# Fitting a minibinder to the ribonuclease P protein

The starting design is a 91-residue, four-helix minibinder that lays its second helix across the ribonuclease P protein component from Anaeromyxobacter.

Target sequence: MRLPKAARLRRRREFLQVQQHGRRLYSGDVLVLALVSGSPRPRIGITVSSKVGNAVERNRVKRWVREAWREIRPEFPPVDLVVIARPAALRMGLDGARRALAAAGRALGAAPGGGA

Starting design: MSKSLTEEEIEFIHKTGGKNGHEILLAMVFRAHYLKRKYKLDLSAEDMVEIAMEALEEFKKERPKSSKEAMRIIKAIVRKKAKEFLRRKSQ

Folding the sequences together gives this model.
């Protein structure tokens, strides 16, 4: 089952706001940016550069991240997330995406200066 | 409140919490969410953000010396503000 539209970042302005003001952290093979949102539910945007892979490979990475997000998002408060896949993400698999998002959640919930 | 945070509110958060304002607010909203789930509290997404914003204002008076101390204070303030919020909501 796919994420509903209300659970996705859809506007360029929303992406830019997270990129400009969000907390940045590396988690596994992805970069995660997070910003508190007043939206009723947590939302996610996923970016996979054309330099990472071809369209089929990029869509596979996006599907791994979306599936992992669907499983873990109940543990997330109302935040806007941008997940940026790095080249190594092509080989992370669904389990890699699960670990990356779980670690990101732990780090985002920690006080500043606490590691992941 | 049904609106997403504005750019002005984001700047206020940064000024209120200093360089780490957004990171502190994130920790606070995650803590509020944890409490909501653990105790099945009647809190909406907007309620949790409001609780975290109130907690951030109180936290600006703190000078924690480590991330461990900061987290202890965050947990305490968020719990207090959540209880206060629920009392107001249930009147």
């Amino acid at each position: 089952m796919r994420l509903p539209k209300a659970a996705r970042l859809r506007r360029r302005r929303e992406f830019l706001q997270v990129q400009q003001h969000g907390r940045r952290l590396y988690s596994g093979d992805v970069l995660v940016l997070a910003l508190v949102s007043g939206s009723p539910r947590p939302r996610i945007g996923i970016t996979v550069s054309s330099k990472v892979g071809n369209a089929v490979e990029r869509n596979r990475v996006k599907r791994w991240v979306r599936e992992a997000w669907r499983e873990i998002r109940p543990e997330f408060p109302p935040v806007d997330l941008v997940v940026i896949a790095r080249p190594a993400a092509l080989r992370m698999g669904l389990d890699g995406a699960r670990r990356a998002l779980a670690a990101a959640g732990r780090a985002l919930g920690a006080a500043p200066g606490g590691g992941a | 409140m049904s609106k997403s945070l504005t750019e002005e509110e984001i700047e206020f958060i940064h000024k209120t919490g200093g360089k780490n304002g957004h990171e502190i607010l994130l920790a606070m909203v995650f803590r509020a969410h944890y409490l909501k789930r653990k105790y099945k509290l009647d809190l909406s997404a907007e309620d949790m953000v409001e609780i975290a914003m109130e907690a951030l204002e109180e936290f600006k008076k703190e000078r924690p010396k480590s991330s461990k101390e900061a987290m202890r204070i965050i947990k305490a303030i968020v719990r207090k503000k959540a209880k206060e919020f629920l009392r107001r909501k249930s009147q």

Every structure and binding verdict here comes from computation, not experiment.

Along helix 2, binder L25 and L26 rest on target V36, in a strand. Binder F30 lies between target P77 and L108, and binder H33 hydrogen-bonds to a target loop. From outside this helix, binder L5 and V49 also reach target V36. Each design below is made from, and compared with, the best so far, called the parent sequence.

## Helix 2 and the target's strands

Q: Take E to R at position 23, L to M at position 26 and V to P at position 49. Do these changes improve, impair or maintain predicted binding?

A: They likely impair it severely, and the parent sequence stays. No reliable pose emerges, so only the old contacts offer clues. Binder E23 forms a salt bridge with target R23, which another arginine could repel, and proline may distort helix 3 where it meets target V36. No single change can be blamed.

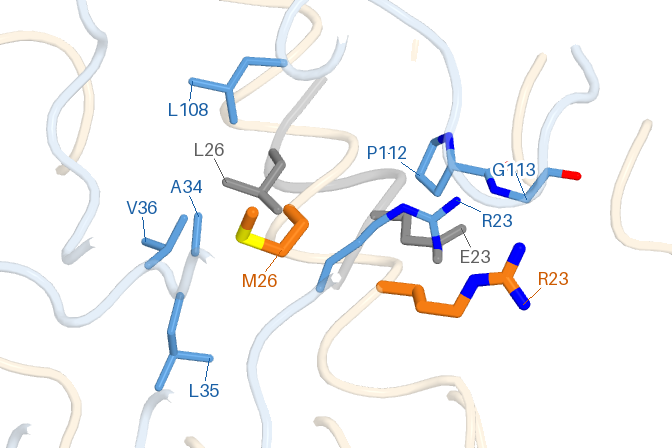
L to M at position 26 and E to R at position 23 near target R23, V36 and P112, with old side chains gray, new ones orange and target residues blue. These views use one predicted model apiece and draw its polar contacts as dashes; a bond that most other predictions lack is treated as absent in the text.

Q: Might L to V at position 26 make this a weaker binder in the model?

A: Yes, it is predicted to be weaker and is dropped. Leucine touches target R23, A34 and V36, while valine keeps V36 and meets L108. The neighbouring salt bridge also disappears. The shorter, branched side chain probably cannot reach as far across the strands.

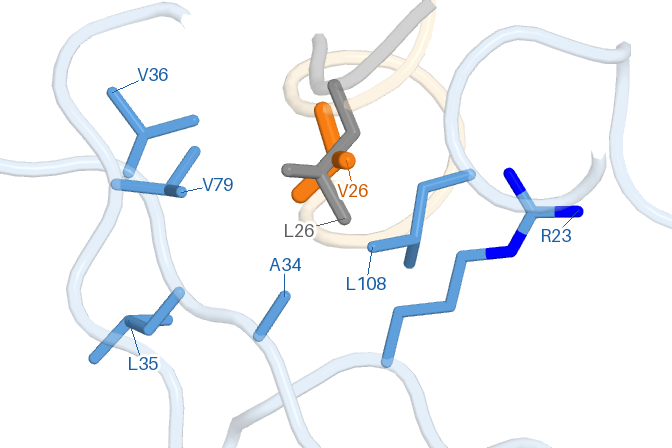
L to V at position 26, with target R23, A34, V36 and L108.

Q: Claim: E to D at position 11, E to Q at position 23 and L to D at position 25 give a better predicted binder. Agree or disagree?

A: Disagree; computed binding is far worse, and the changes are discarded. The design finds no dependable pose. In the parent sequence, E11 has no steady contact, E23 pairs with target R23 and L25 covers target V36. Placing a charge against that valine is a plausible cost, though it is not tested alone.

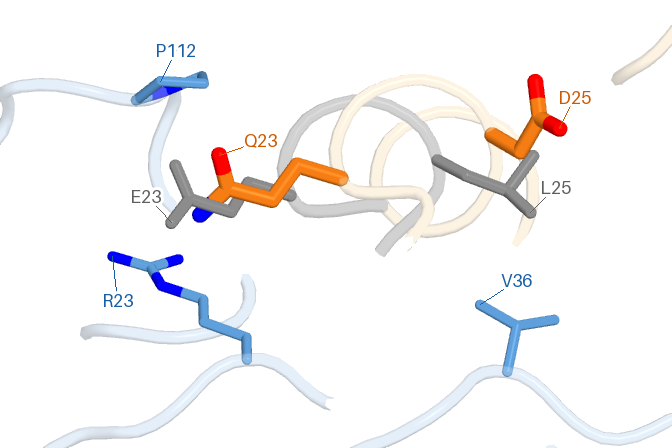
E to Q at position 23 and L to D at position 25, laid onto the earlier pose beside target R23, V36 and P112.

## The N-terminal loop and the target's proline-rich stretch

Q: Does T in place of L, that is, L to T at position 5, weaken or strengthen the modelled grip?

A: It weakens the modelled grip greatly, so leucine stays. Binder L5 reaches from a loop to target V36, whereas threonine holds no steady contact. The pose shifts, with binder I10 leaving target H21 and meeting V36 and S37. Leucine seems to anchor this end of the parent sequence.

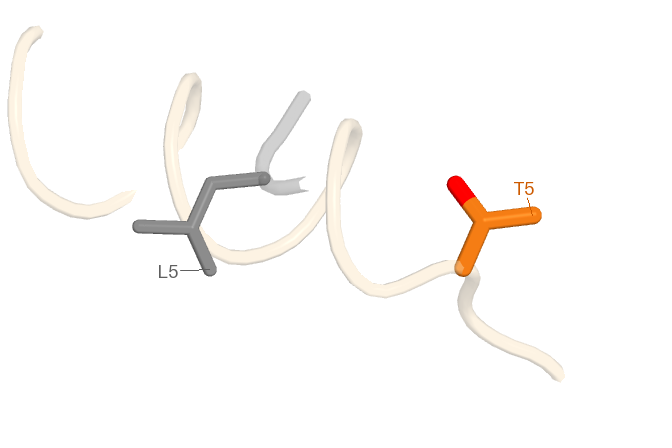
L to T at position 5, with the old binder laid onto the new pose.

Q: What is your estimate for H to N at position 33: is predicted binding improved, impaired or maintained?

A: It is likely impaired, and histidine is retained. Histidine hydrogen-bonds to the backbone of target P74 and F76 while lying against E75, F76 and P77. Asparagine bonds to the target's E75 backbone instead and packs only against P77. The ring apparently combines polar and surface contacts better than the smaller amide.

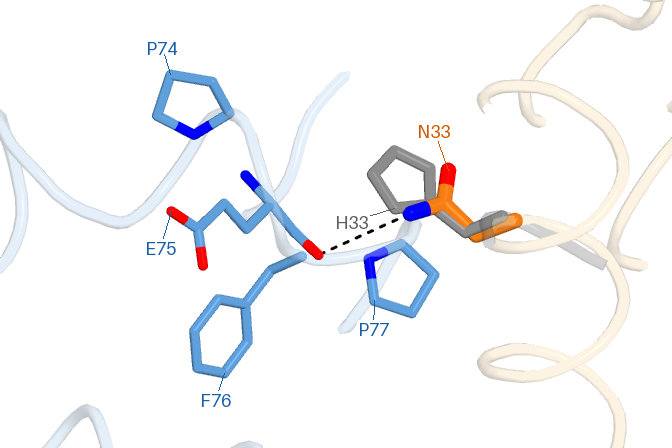
H to N at position 33, with target P74, E75, F76 and P77.

Q: Would you expect F to Y at position 30 to make a weaker binder?

A: Yes, the prediction is weaker, and the change is left behind. Tyrosine keeps target P77, L108 and G109 but loses F76 and G105, and binder H33 loses its backbone hydrogen bonds. The added hydroxyl may fit this largely nonpolar site poorly, displacing the ring and its neighbour.

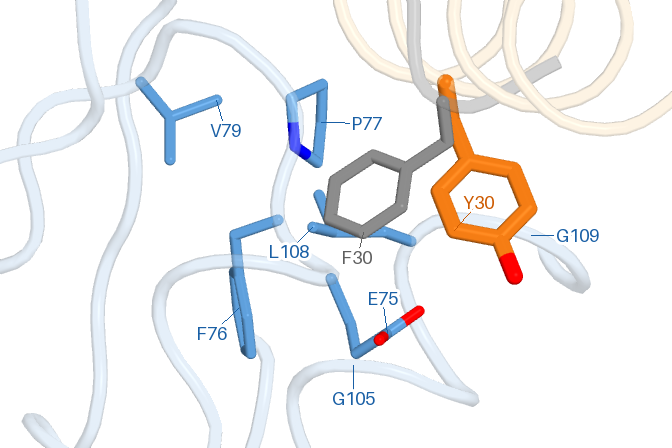
F to Y at position 30, among target F76, P77, G105, L108 and G109.

Q: Claim: S to N at position 4, E to R at position 23 and A to V at position 45 beat the parent sequence. Do you agree?

A: Disagree; predicted binding is far worse, and none is kept. There is no trustworthy pose to inspect. Binder S4 only grazes the target, but arginine again risks repelling target R23, and valine may crowd the place where binder A45 meets target P40 and P78. Their effects cannot be separated.

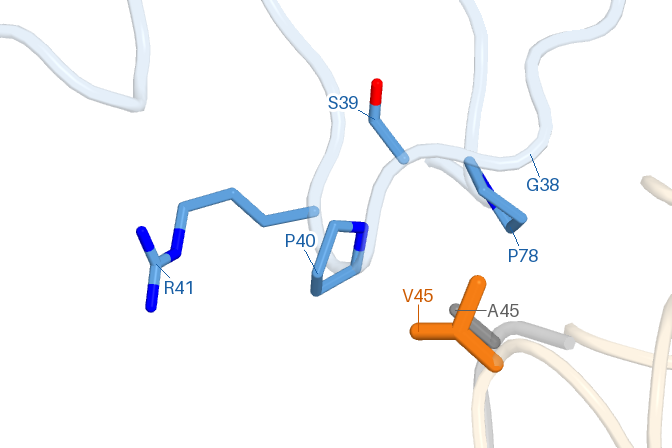
A to V at position 45, laid onto the earlier pose near target P40 and P78.

## Around target V36

Q: Could you say whether L to M at position 25 loosens or tightens the computed grip?

A: Neither; the computed grip is essentially unchanged, and leucine stays. Both side chains touch target V36. Elsewhere, binder V49 loses that valine and binder L5 gains target S37. A nonpolar side chain of similar size seems to serve equally well here.

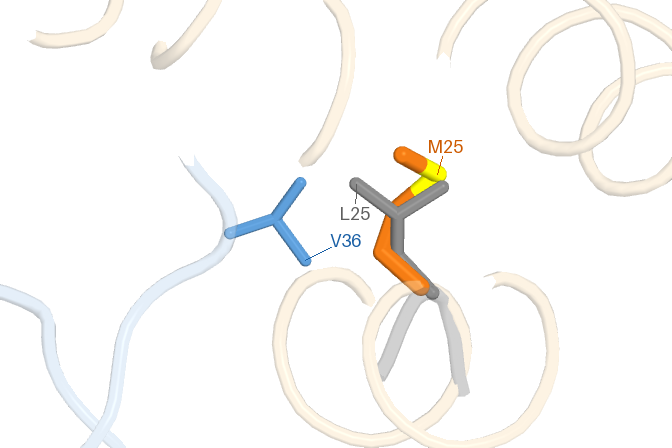
L to M at position 25, beside target V36.

Q: Is L to A at position 5 expected to improve, impair or maintain binding?

A: It is expected to impair binding sharply and is not adopted. Alanine loses leucine's contact with target V36 and finds no steady replacement. Since alanine is also nonpolar, reach appears to matter in this parent sequence.

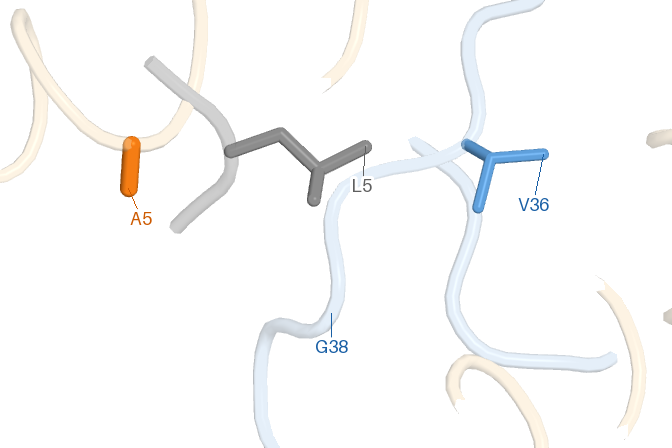
L to A at position 5, with target V36 and G38.

## Along helices 2 and 3

Q: I wonder, does A to P at position 27 make a weaker predicted binder?

A: Not weaker; it is predicted to be stronger, and this design becomes the parent sequence. Alanine only skims the target, while proline sits against target G109, A110 and A111. Proline often disrupts helices, but here its ring seems to fill a shallow gap. Binder K3 also gains a backbone hydrogen bond with target S39. Binder E23 loses its salt bridge, which therefore appears dispensable.

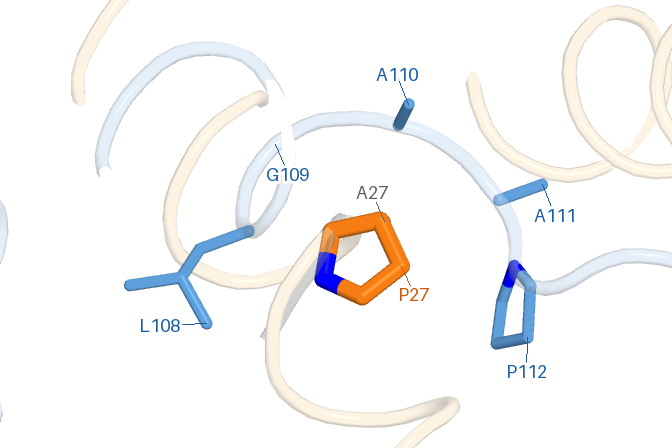
A to P at position 27, with target G109, A110 and A111.

Q: Claim: A to G at position 45 improves on the parent sequence. Agree or disagree?

A: Disagree; predicted binding is about equal, so alanine remains. Its methyl group meets target P40 and P78, whereas glycine merely brushes G38, S39 and P78. Binder V29 also loses target P78. These contacts apparently contribute little.

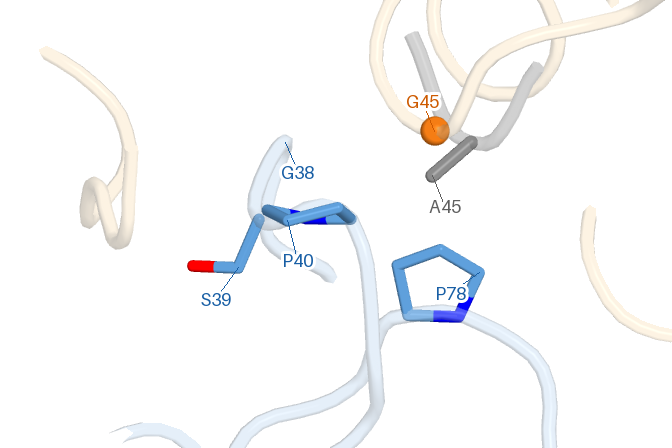
A to G at position 45, near target G38, S39, P40 and P78.

Q: Would F to H at position 30 weaken or strengthen the modelled hold on the target?

A: The modelled hold is much weaker, and phenylalanine stays. With histidine, the binder has no convincing placement. A smaller, more polar ring probably suits the surface formed by target F76, P77, G105, L108 and G109 poorly.

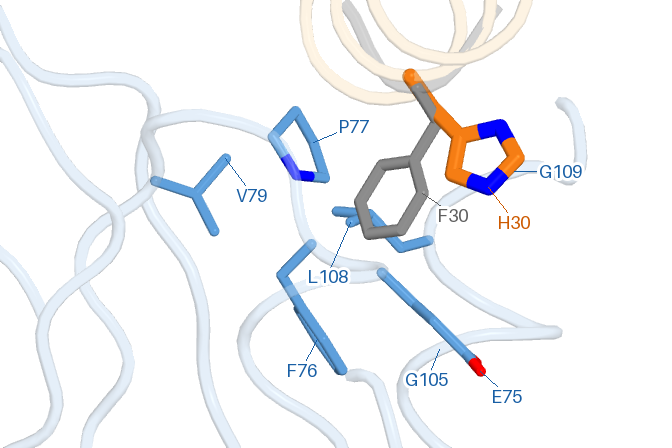
F to H at position 30, among target F76, P77, L108 and G109.

Q: How do you expect E to N at position 46 to affect binding: improve, impair or maintain it?

A: It impairs predicted binding and is set aside. Both residues make only glancing contact with target G38. Binder L5 loses a backbone hydrogen bond to target Q17, while binder R37 gains target P74. The contacts do not clearly explain this result.

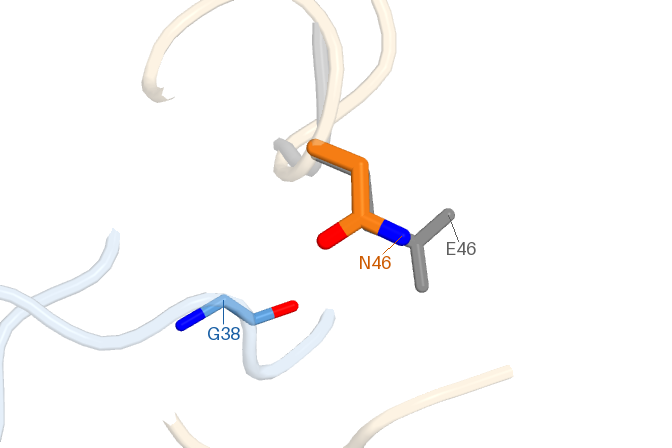
E to N at position 46, beside target G38.

Q: Might L to F at position 26 give a weaker binder in the calculation?

A: Yes, it is computed to be far weaker, and leucine is kept. Phenylalanine retains target R23, A34 and V36 and adds L35, V79 and L108. However, binder H22 loses target H21 and L35, and binder M71 loses target A110. The bulky ring may gain its own contacts by propping other parts of the interface apart.

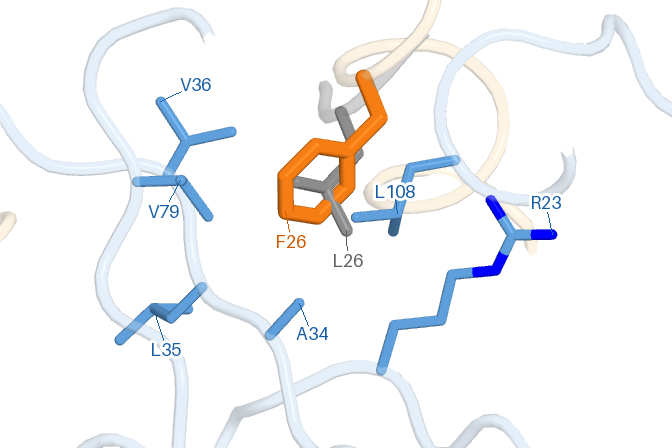
L to F at position 26, with target R23, A34, L35, V36, V79 and L108.

Q: Claim: P to Q at position 27 makes a better predicted binder. Do you agree?

A: Disagree; predicted binding is far worse, so proline carries on. No reliable pose remains. Proline fits closely against target G109, A110 and A111, where there may be too little room for a long polar side chain.

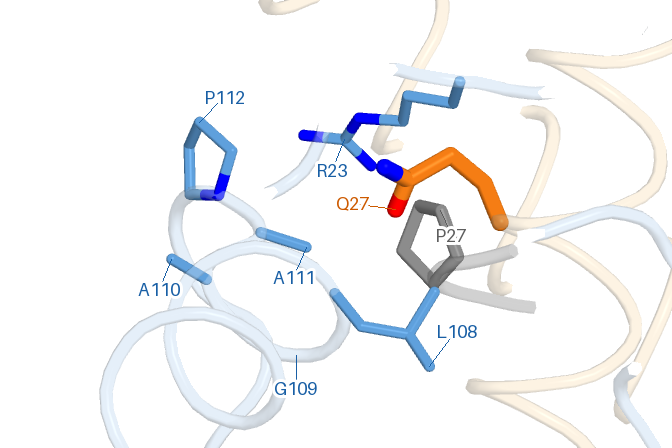
P to Q at position 27, near target G109, A110 and A111.

Q: With binder P27 in place, does F to Y at position 30 weaken or strengthen the predicted grip?

A: It weakens the predicted grip greatly and is rejected. Tyrosine again loses target F76 and G105. Binder P27 also loses target G109, and binder I10 loses target H21, suggesting that the hydroxyl disturbs the fit well beyond its own site.

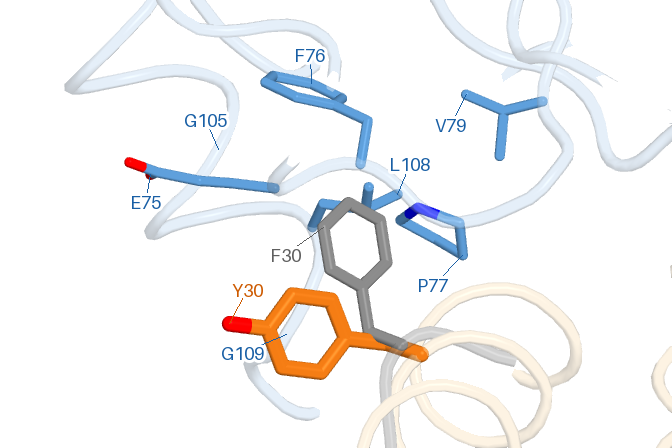
F to Y at position 30, with target F76, P77, G105 and G109.

## Helix 1 and the loop before it

Q: Consider E to I at position 9, E to D at position 23 and M to Q at position 48. Do they improve, impair or maintain predicted binding?

A: They likely improve it, and all three enter the parent sequence. Binder E9 has no steady contact, but isoleucine lies against target V36 and S37. Aspartate keeps the contact with target R23, while glutamine only grazes target P78, where methionine packs.

The N-terminal contacts also rearrange. Binder L5 meets target G38, binder T6 hydrogen-bonds to that glycine's backbone, and binder E7 forms a salt bridge with target R13. Hydrogen bonds from binder K3, S4 and L5 are lost. New nonpolar cover for target V36 is a plausible benefit, but no change is tested alone.

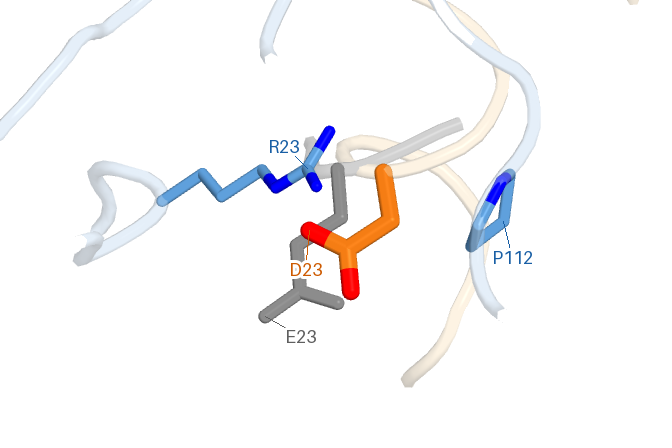
E to D at position 23, with target R23 and P112.

Q: In this parent sequence, would L to T at position 5 make a weaker predicted binder?

A: Not weaker; it is in fact predicted to be stronger, and threonine is kept. Leucine here rests on target G38, which threonine only brushes, while binder T6 gains target L35 and binder I10 gains target Q17. The same change is very costly in the starting design, where L5 covers target V36. With binder I9 now on that valine, a smaller polar residue may let helix 1 settle closer.

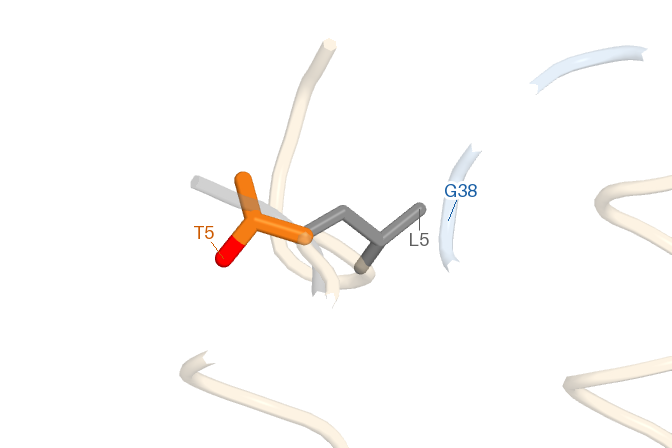
L to T at position 5, beside target G38.

## The interface as a whole

The best design carries L to T at position 5, E to I at position 9, E to D at position 23, A to P at position 27 and M to Q at position 48. Its interface is confidently modelled, and its predicted binding is far better than that of the starting design.

Final sequence: MSKSTTEEIIEFIHKTGGKNGHDILLPMVFRAHYLKRKYKLDLSAEDQVEIAMEALEEFKKERPKSSKEAMRIIKAIVRKKAKEFLRRKSQ

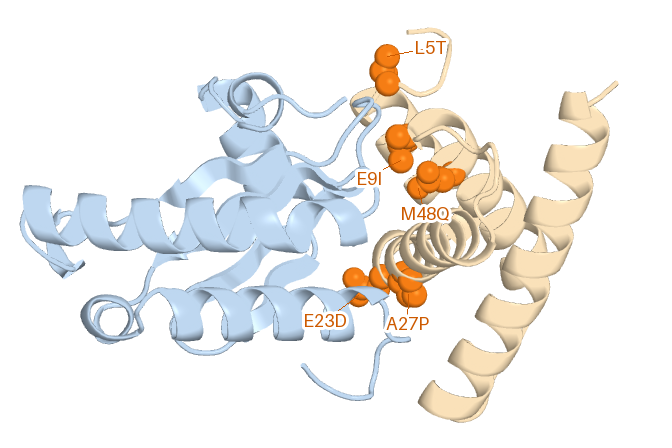
The whole final complex, with the target pale blue, the binder pale orange and side chains that differ from the start as orange spheres.

The predictions favor closely fitted side chains on binder helix 2: a medium-sized leucine at 26 on the target's strands, a compact proline at 27 against target G109 and A110, a nonpolar phenylalanine at 30, and a histidine at 33 that bonds to the target's backbone.

They also favor nonpolar cover for target V36, supplied by binder I9, L25 and V49, with methionine tolerated at 25. Binder position 5 favors leucine while it covers that valine, and threonine once the contacts rearrange. At the rim, binder T6 and E7 supply polar contacts.

The predictions argue against valine or phenylalanine at 26, glutamine at 27, polar rings at 30, and asparagine at 33 or 46. Arginine at 23, aspartate at 25 and proline at 49 also look risky, though they appear only alongside other changes.